User: The target is a bacterial addiction module antidote protein of the HigA family.

Target sequence: MVKNGMRPVHPGEILLEEFMKASAPPINANTLAKALEVPANRITAIIKGQRGITGDTAVRLAAFFNTTAEFWMNLQNAYDLCLAQRALPEKIRKHIEEKRGLLVSA

Starting nanobody: EVQLVESGGGVVQPGRSLRLSCAASGFRFRYRIMHWVRQAPGKGLEWIGYINVEGKTNYNPSLKSLVTISRDDSTNTLYLQMNSLRAEDTAIYYCAKAKQPYQGEGGLGDIGYWGKGTLVTVSS

The two are predicted to dock like this:
Amino acid sequence: MVKNGMRPVHPGEILLEEFMKASAPPINANTLAKALEVPANRITAIIKGQRGITGDTAVRLAAFFNTTAEFWMNLQNAYDLCLAQRALPEKIRKHIEEKRGLLVSA
Amino acid sequence: EVQLVESGGGVVQPGRSLRLSCAASGFRFRYRIMHWVRQAPGKGLEWIGYINVEGKTNYNPSLKSLVTISRDDSTNTLYLQMNSLRAEDTAIYYCAKAKQPYQGEGGLGDIGYWGKGTLVTVSS
Repeated sequence: MVKNGMRPVHPGEILLEEFMKASAPPINANTLAKALEVPANRITAIIKGQRGITGDTAVRLAAFFNTTAEFWMNLQNAYDLCLAQRALPEKIRKHIEEKRGLLVSA
Repeated sequence: EVQLVESGGGVVQPGRSLRLSCAASGFRFRYRIMHWVRQAPGKGLEWIGYINVEGKTNYNPSLKSLVTISRDDSTNTLYLQMNSLRAEDTAIYYCAKAKQPYQGEGGLGDIGYWGKGTLVTVSS
């Protein structure tokens, strides 16, 4: 899905751009929060990229947008893995791989 | 600007299969529900089905044994596979983008943008 070298996309960006703004009429954070029965600051923090999507939020989004909860959790997982992979220094990754080789060859 | 360009139409013999393609641009295809619709000569529009963002399909019950909708999000392409074609399947086939980012009841009312269409003629 996401290609090599692409920037990590926070699930809040997808929620904002592809679901909230793309609705006709557009759905703002306060309206969505009321529909999901959550505090407005949860939605605003998610769409600003300051908070991730939890299982509770994923289930509520799934019910509202008629997706699975897994759709939202997979977006979050992909973001988290992309960040972690980009943050891991190549030197450290190679050291970890070398330790596996030493343990197996003993 | 939203653009939907269908291809793969043409003349095909009865009993054969055909795969139509729809190239999408001007929106993030990955996050949109997509539809196929057809219109036979002298008839109204007939909704074929949709495919959601997760690849799950929902078909017109009268057509579900004849068609398969798929999507390739890496190439922004929607597909319609049609099998065992008959003369009554002669129609203009349209790719369409859903009006809302979430599923509706299915059918023509869910559609917000239409492609140009591609003609399929089933003839011996």

Expert: All structures and binding outcomes described here are a model's predictions, not measurements.

User: With residues numbered sequentially along each chain, the first round makes R28T and E54D in the nanobody. What happens?

Expert: The pair is expected to enhance affinity, and the variant becomes the parent. In CDR1, R28 forms salt bridges with target E13 and E18 but lies near the positive target R7. T28 gives up the bridges, escapes that like charge and still rests against E18. In CDR2, the shorter D54 keeps a hydrogen bond to the target T68 backbone, loses the one to its side chain, and trades contact with target F71 for T67. Binder N52 also gains a hydrogen bond to the target N66 backbone, and binder K56 meets T68. A closer CDR2 fit may contribute, though neither edit is tested alone.

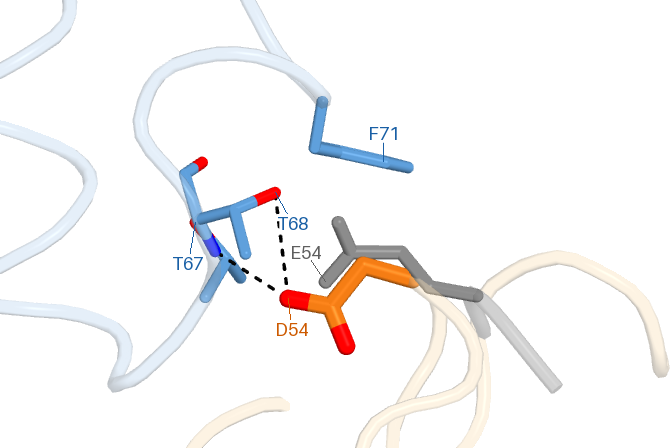
E54D beside target T67, T68 and F71, with the old side chain gray, the new one orange and target residues blue. Each close-up shows one of several predicted models, with close polar atoms joined by dashes; the discussion ignores those that don't recur across predictions.

User: What about R30Y, K56E and Q100R?

Expert: They are expected to reduce affinity sharply, so the parent stays. There, K56 lies against target T68, Q100 in CDR3 hydrogen bonds to the target A24 backbone, and R30 in CDR1 has no stable partner. The variant cannot be placed reliably, leaving it unclear which of these changes in charge and shape matters.

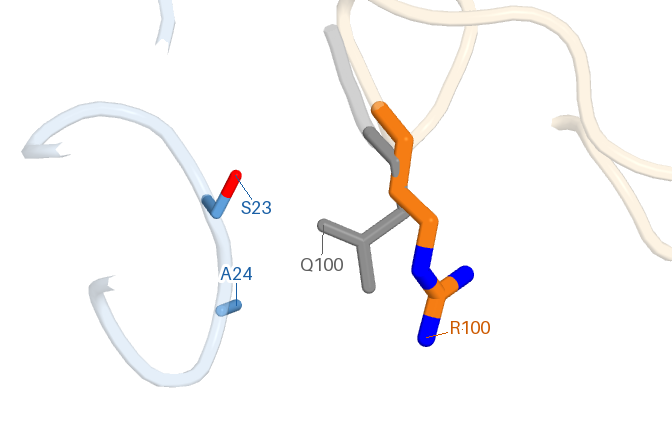
Q100R overlaid on the parent's pose, near target S23 and A24.

User: How do D54F and Q103S fare?

Expert: This round is expected to hurt badly, and is dropped. The parent's D54 fits against target T67 and T68, while its Q103 in CDR3 touches target N66. No dependable binding arrangement emerges for the variant. A bulky ring may suit that polar target loop poorly, but the shorter serine could also be responsible.

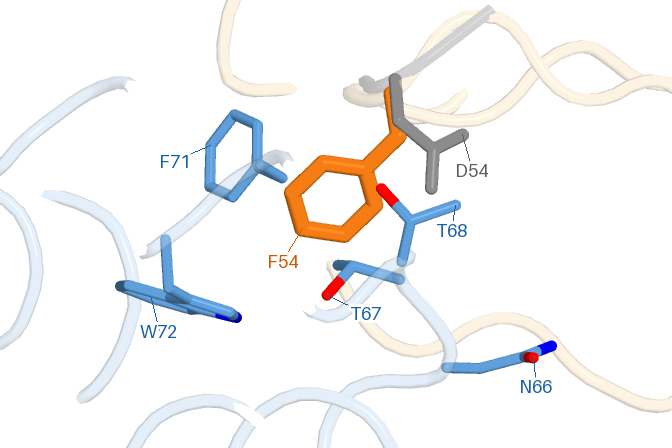
D54F superimposed on the parent's pose, with target N66, T67, T68, F71 and W72.

User: And Y102F with Q103P?

Expert: These CDR3 edits are expected to help, and both carry forward. F102 sits against target F65 as the tyrosine does, so that contact appears not to need the hydroxyl. P103 preserves the contact with target N66, and its ring restricts the backbone, which might steady the loop. Elsewhere, binder Y31 picks up target F19, and binder K56 leaves target T68 to hydrogen bond with N66.

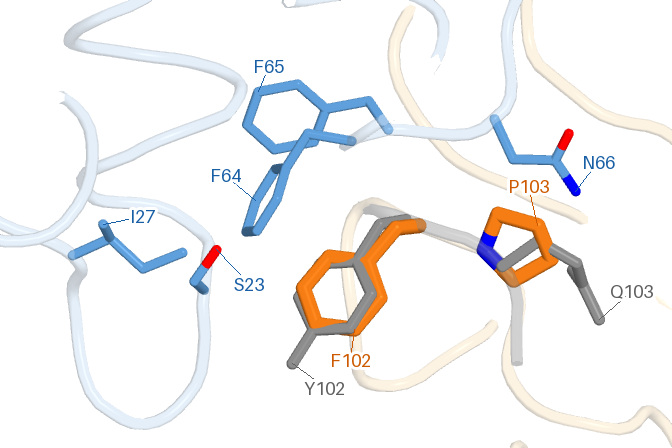
Y102F and Q103P among target S23, I27, F64, F65 and N66.

User: What do G104L and E105F do?

Expert: Together they are expected to enhance affinity, giving a new parent. Neither CDR3 position holds a lasting contact with the target before or after. The edits replace a flexible glycine and a negative charge with hydrophobic side chains, but the contacts do not explain the gain.

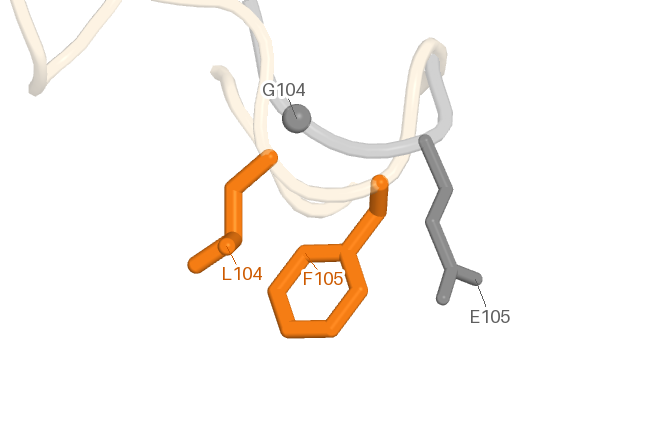
G104L and E105F, with no target residue near enough to draw.

User: Next come Q100N, P103Q and L104E. What is the prediction?

Expert: They are expected to hurt considerably, and the parent is kept. The shorter N100 still bonds to the target A24 backbone but no longer nestles against that residue. Q103 only grazes target N66, where proline fits closely, and position 104 remains out of contact. Binder P101 also loses target A22, suggesting that this stretch of CDR3 sits more loosely.

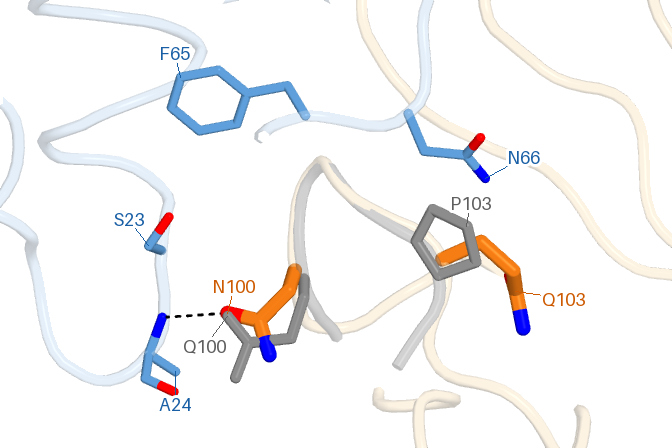
Q100N and P103Q alongside target S23, A24, F65 and N66.

User: What follows from P101K and F102V?

Expert: The combination is expected to reduce affinity greatly and is set aside. In the parent, P101 tucks against target F19, A22 and S23, and F102 meets target F65. The variant has no trustworthy pose. Plausibly, a long charged lysine and a small valine cannot reproduce the nonpolar fit of those rings.

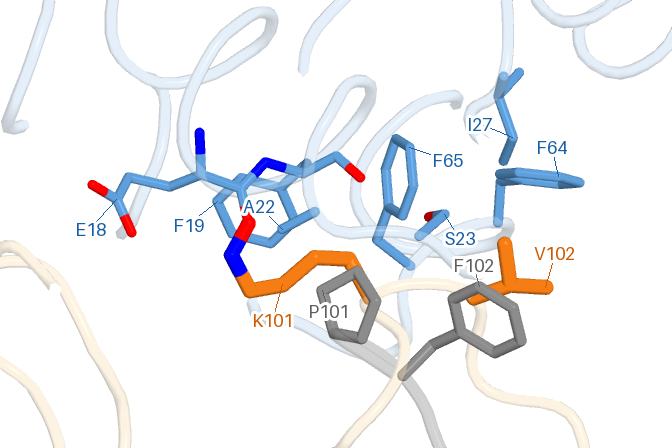
P101K and F102V with target residues including F19, A22, S23 and F65.

User: How about K56L, N58K and A98G?

Expert: This set is expected to help, and all three join the parent. L56 leans on target T68, as K56 does in the outgoing parent, and leucine may suit the threonine's methyl group without bringing a charge. Positions 58 in CDR2 and 98 in CDR3 have no persistent target contact either way. Binder P103 gains a backbone hydrogen bond to target N66, while binder Y31 loses target F19. No single edit can be credited.

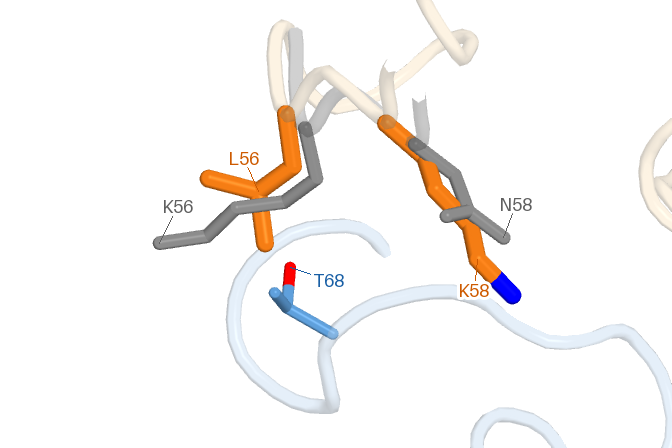
K56L and N58K, shown with target T68.

User: Suppose the edits are N52H, P101S and P103T.

Expert: They are expected to reduce affinity substantially, so none is retained. H52 exchanges the hydrogen bond to the target N66 backbone for one to the F65 backbone, and touches N66 and T67. S101 bonds to the target E18 backbone and keeps F19, but loses A22 and S23. T103 keeps the backbone bond to target N66 and replaces packing with a further hydrogen bond. The added polar contacts may not repay the loss of the prolines' shape and stiffness, since polar groups must shed water to bond.

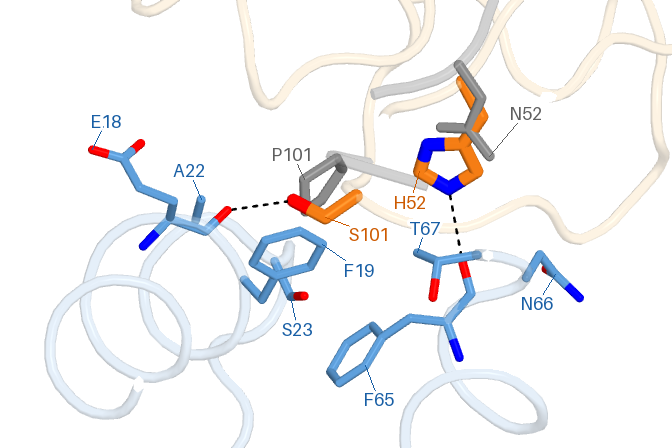
P101S and N52H amid target E18, F19, A22, S23, F65, N66 and T67.

User: Where do Q100I and P103Q lead?

Expert: These are expected to hurt severely, leaving the parent unchanged. Its Q100 and P103 both pack and hydrogen bond, with target A24 and N66 respectively. Isoleucine's side chain cannot hydrogen bond, and glutamine frees a backbone that proline restrains. Either could matter, but the variant's placement is too uncertain to tell.

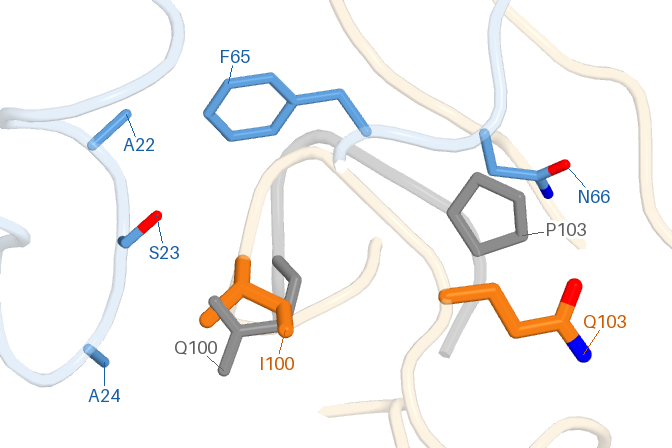
Q100I and P103Q near target A22, S23, A24, F65 and N66.

User: What if P103Q is paired with Q100G?

Expert: That is also expected to reduce affinity steeply, and is discarded. G100 loses the hold on target A24 and only brushes A22, while Q103 scarcely reaches target N66. Binder P101 loses A22 as well. In CDR2, V53 gains contact with target T67 and D54 a hydrogen bond to target T68, apparently without compensating. Since P103Q has always accompanied an edit at 100, their costs cannot be separated.

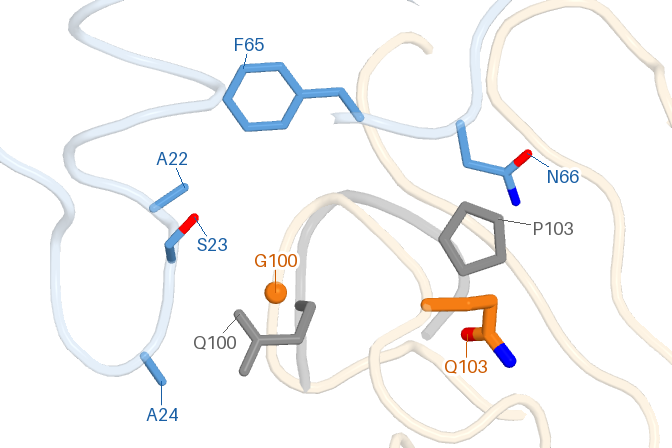
P103Q and Q100G beside target A22, S23, A24, F65 and N66.

User: What is the effect of R30M, R32K and V53Y?

Expert: The round is expected to hurt a great deal, so the parent stands. R30 skims target F71, whereas M30 contacts target M1. In CDR1, K32 keeps the salt bridge to target E18 but lacks arginine's hydrogen bond to its backbone. Y53 retains F71, adds target T67 and bonds to the T68 backbone. Meanwhile, binder N52 loses its bond to target N66, and binder D54 and L56 stop packing against T68. The larger ring may displace its CDR2 neighbours.

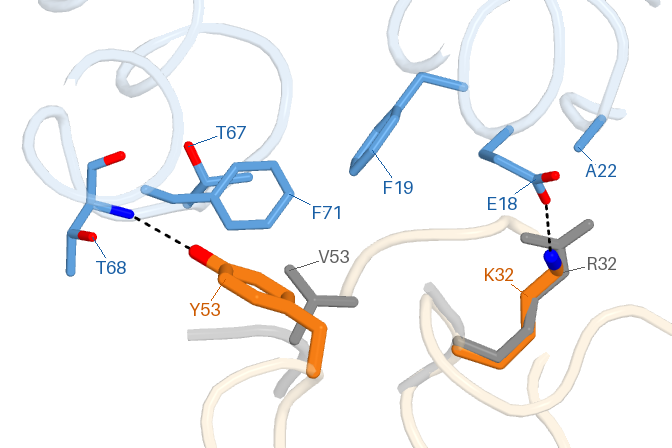
V53Y and R32K with target E18, F19, A22, T67, T68 and F71.

User: And R32Y, K99R and P101A?

Expert: They are expected to reduce affinity markedly and are not adopted. In the parent, R32 pairs with target E18, P101 fits against target F19, A22 and S23, and K99 in CDR3 hardly meets A22. The variant finds no convincing pose. Tyrosine cannot form the salt bridge and alanine offers less surface than proline, both possible causes.

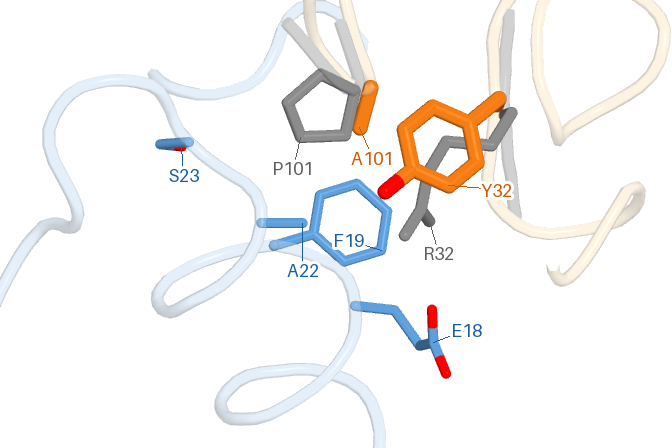
P101A and R32Y placed on the parent's pose, by target E18, F19, A22 and S23.

User: How does the design respond to K99F, F102W and P103F?

Expert: These edits are expected to hurt heavily, and the parent remains. The nanobody adopts a different pose. F99 lies against target V9, E13, I14, E17 and E18, and its backbone bonds to E18. W102 contacts target M6 instead of F65, and F103 loses target N66 without finding a steady replacement. The added aromatic bulk may be incompatible with the original seating of CDR3.

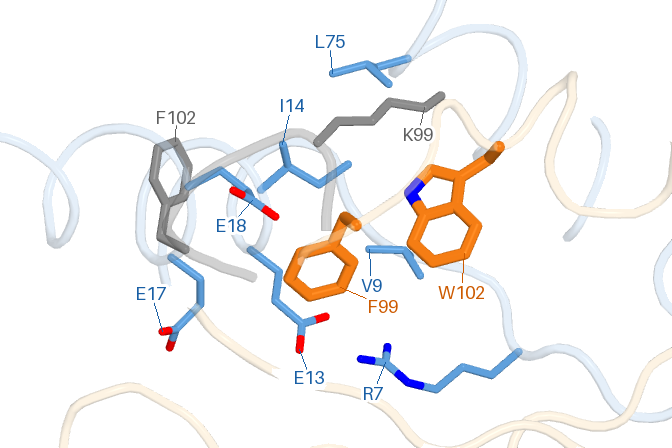
K99F and F102W, with the parent overlaid on the new pose, near target residues including V9, E13, I14, E17 and E18.

User: What comes of Y31K and L56G?

Expert: The pair is expected to reduce affinity strongly and is left behind. The parent's Y31 in CDR1 spans target I14, E18 and F71, and its L56 covers target T68. The variant has no reliable placement. Lysine probably substitutes poorly for a broad ring on this largely hydrophobic patch, and glycine removes the side chain that meets T68.

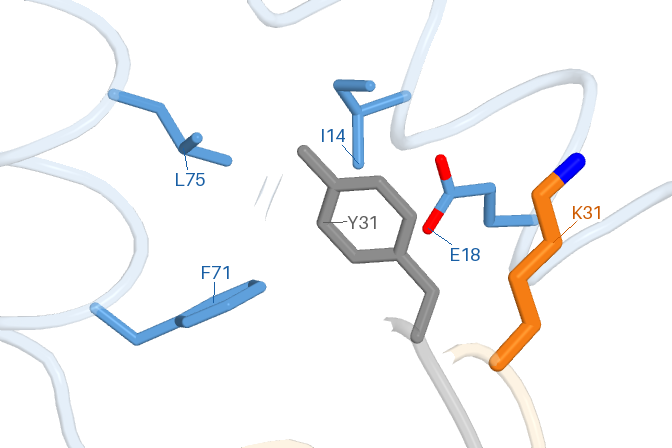
Y31K with target I14, E18, F71 and L75.

User: What about R30Y with V53F?

Expert: This is expected to hurt greatly, so neither edit is kept. Y30 swaps a faint contact with target F71 for target M1. F53 keeps valine's F71 contact and extends to target F19 and T67, but binder D54 loses its packing against target T68. That loss also accompanies V53Y, suggesting that a ring here disturbs CDR2, although both variants replace R30 too.

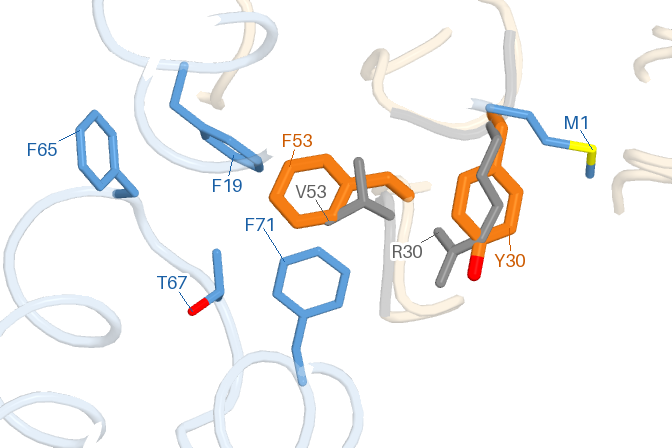
V53F and R30Y among target M1, F19, F65, T67 and F71.

User: And P101G with F102L?

Expert: They are expected to reduce affinity by a wide margin, and the parent holds. With no credible pose for the variant, the fate of the contacts with target F19, A22, S23 and F65 is unknown. Glycine removes proline's surface and rigidity, while leucine is hydrophobic but not flat, so shape may matter as well as nonpolar character.

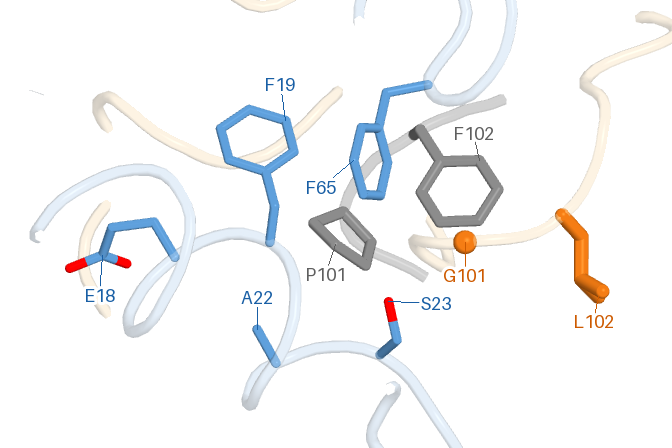
P101G and F102L mapped onto the parent's pose, near target E18, F19, A22, S23 and F65.

User: Which design is best overall, and what does this target want from a binder?

Expert: The best is the parent from the eighth round, carrying R28T, E54D, K56L, N58K, A98G, Y102F, Q103P, G104L and E105F. Together these are expected to enhance affinity greatly over the start, and the interface is predicted with confidence.

Final sequence: EVQLVESGGGVVQPGRSLRLSCAASGFTFRYRIMHWVRQAPGKGLEWIGYINVDGLTKYNPSLKSLVTISRDDSTNTLYLQMNSLRAEDTAIYYCAKGKQPFPLFGGLGDIGYWGKGTLVTVSS

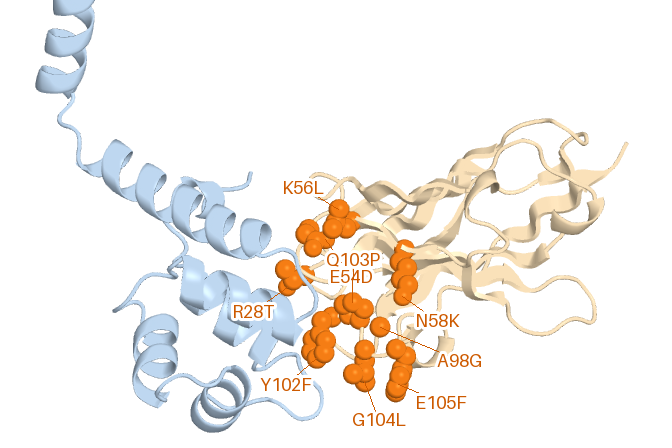
The whole final complex, with the target pale blue, the binder pale orange and side chains that differ from the start as orange spheres.

In CDR1, the predictions favor an aromatic Y31 against target I14, E18 and F71, with R32 engaging both the charge and backbone of E18 and a small, neutral T28 alongside. In CDR2, they favor compact residues: N52 and D54 bonding to the target backbone at N66 and T68, and V53 against target F71, with a nonpolar L56 on T68. In CDR3, they favor Q100 reaching target A24, followed by the rings of P101, F102 and P103 against target F19, A22, S23, F65 and N66.

Because the edits come in groups, these preferences are inferences. The predictions disfavor aromatic bulk at binder positions 53 and 54, replacing Y31, R32, Q100 or either proline, and exchanging F102 for an aliphatic residue or a larger ring. Above all, they favor preserving the existing close fit over adding contacts at its expense.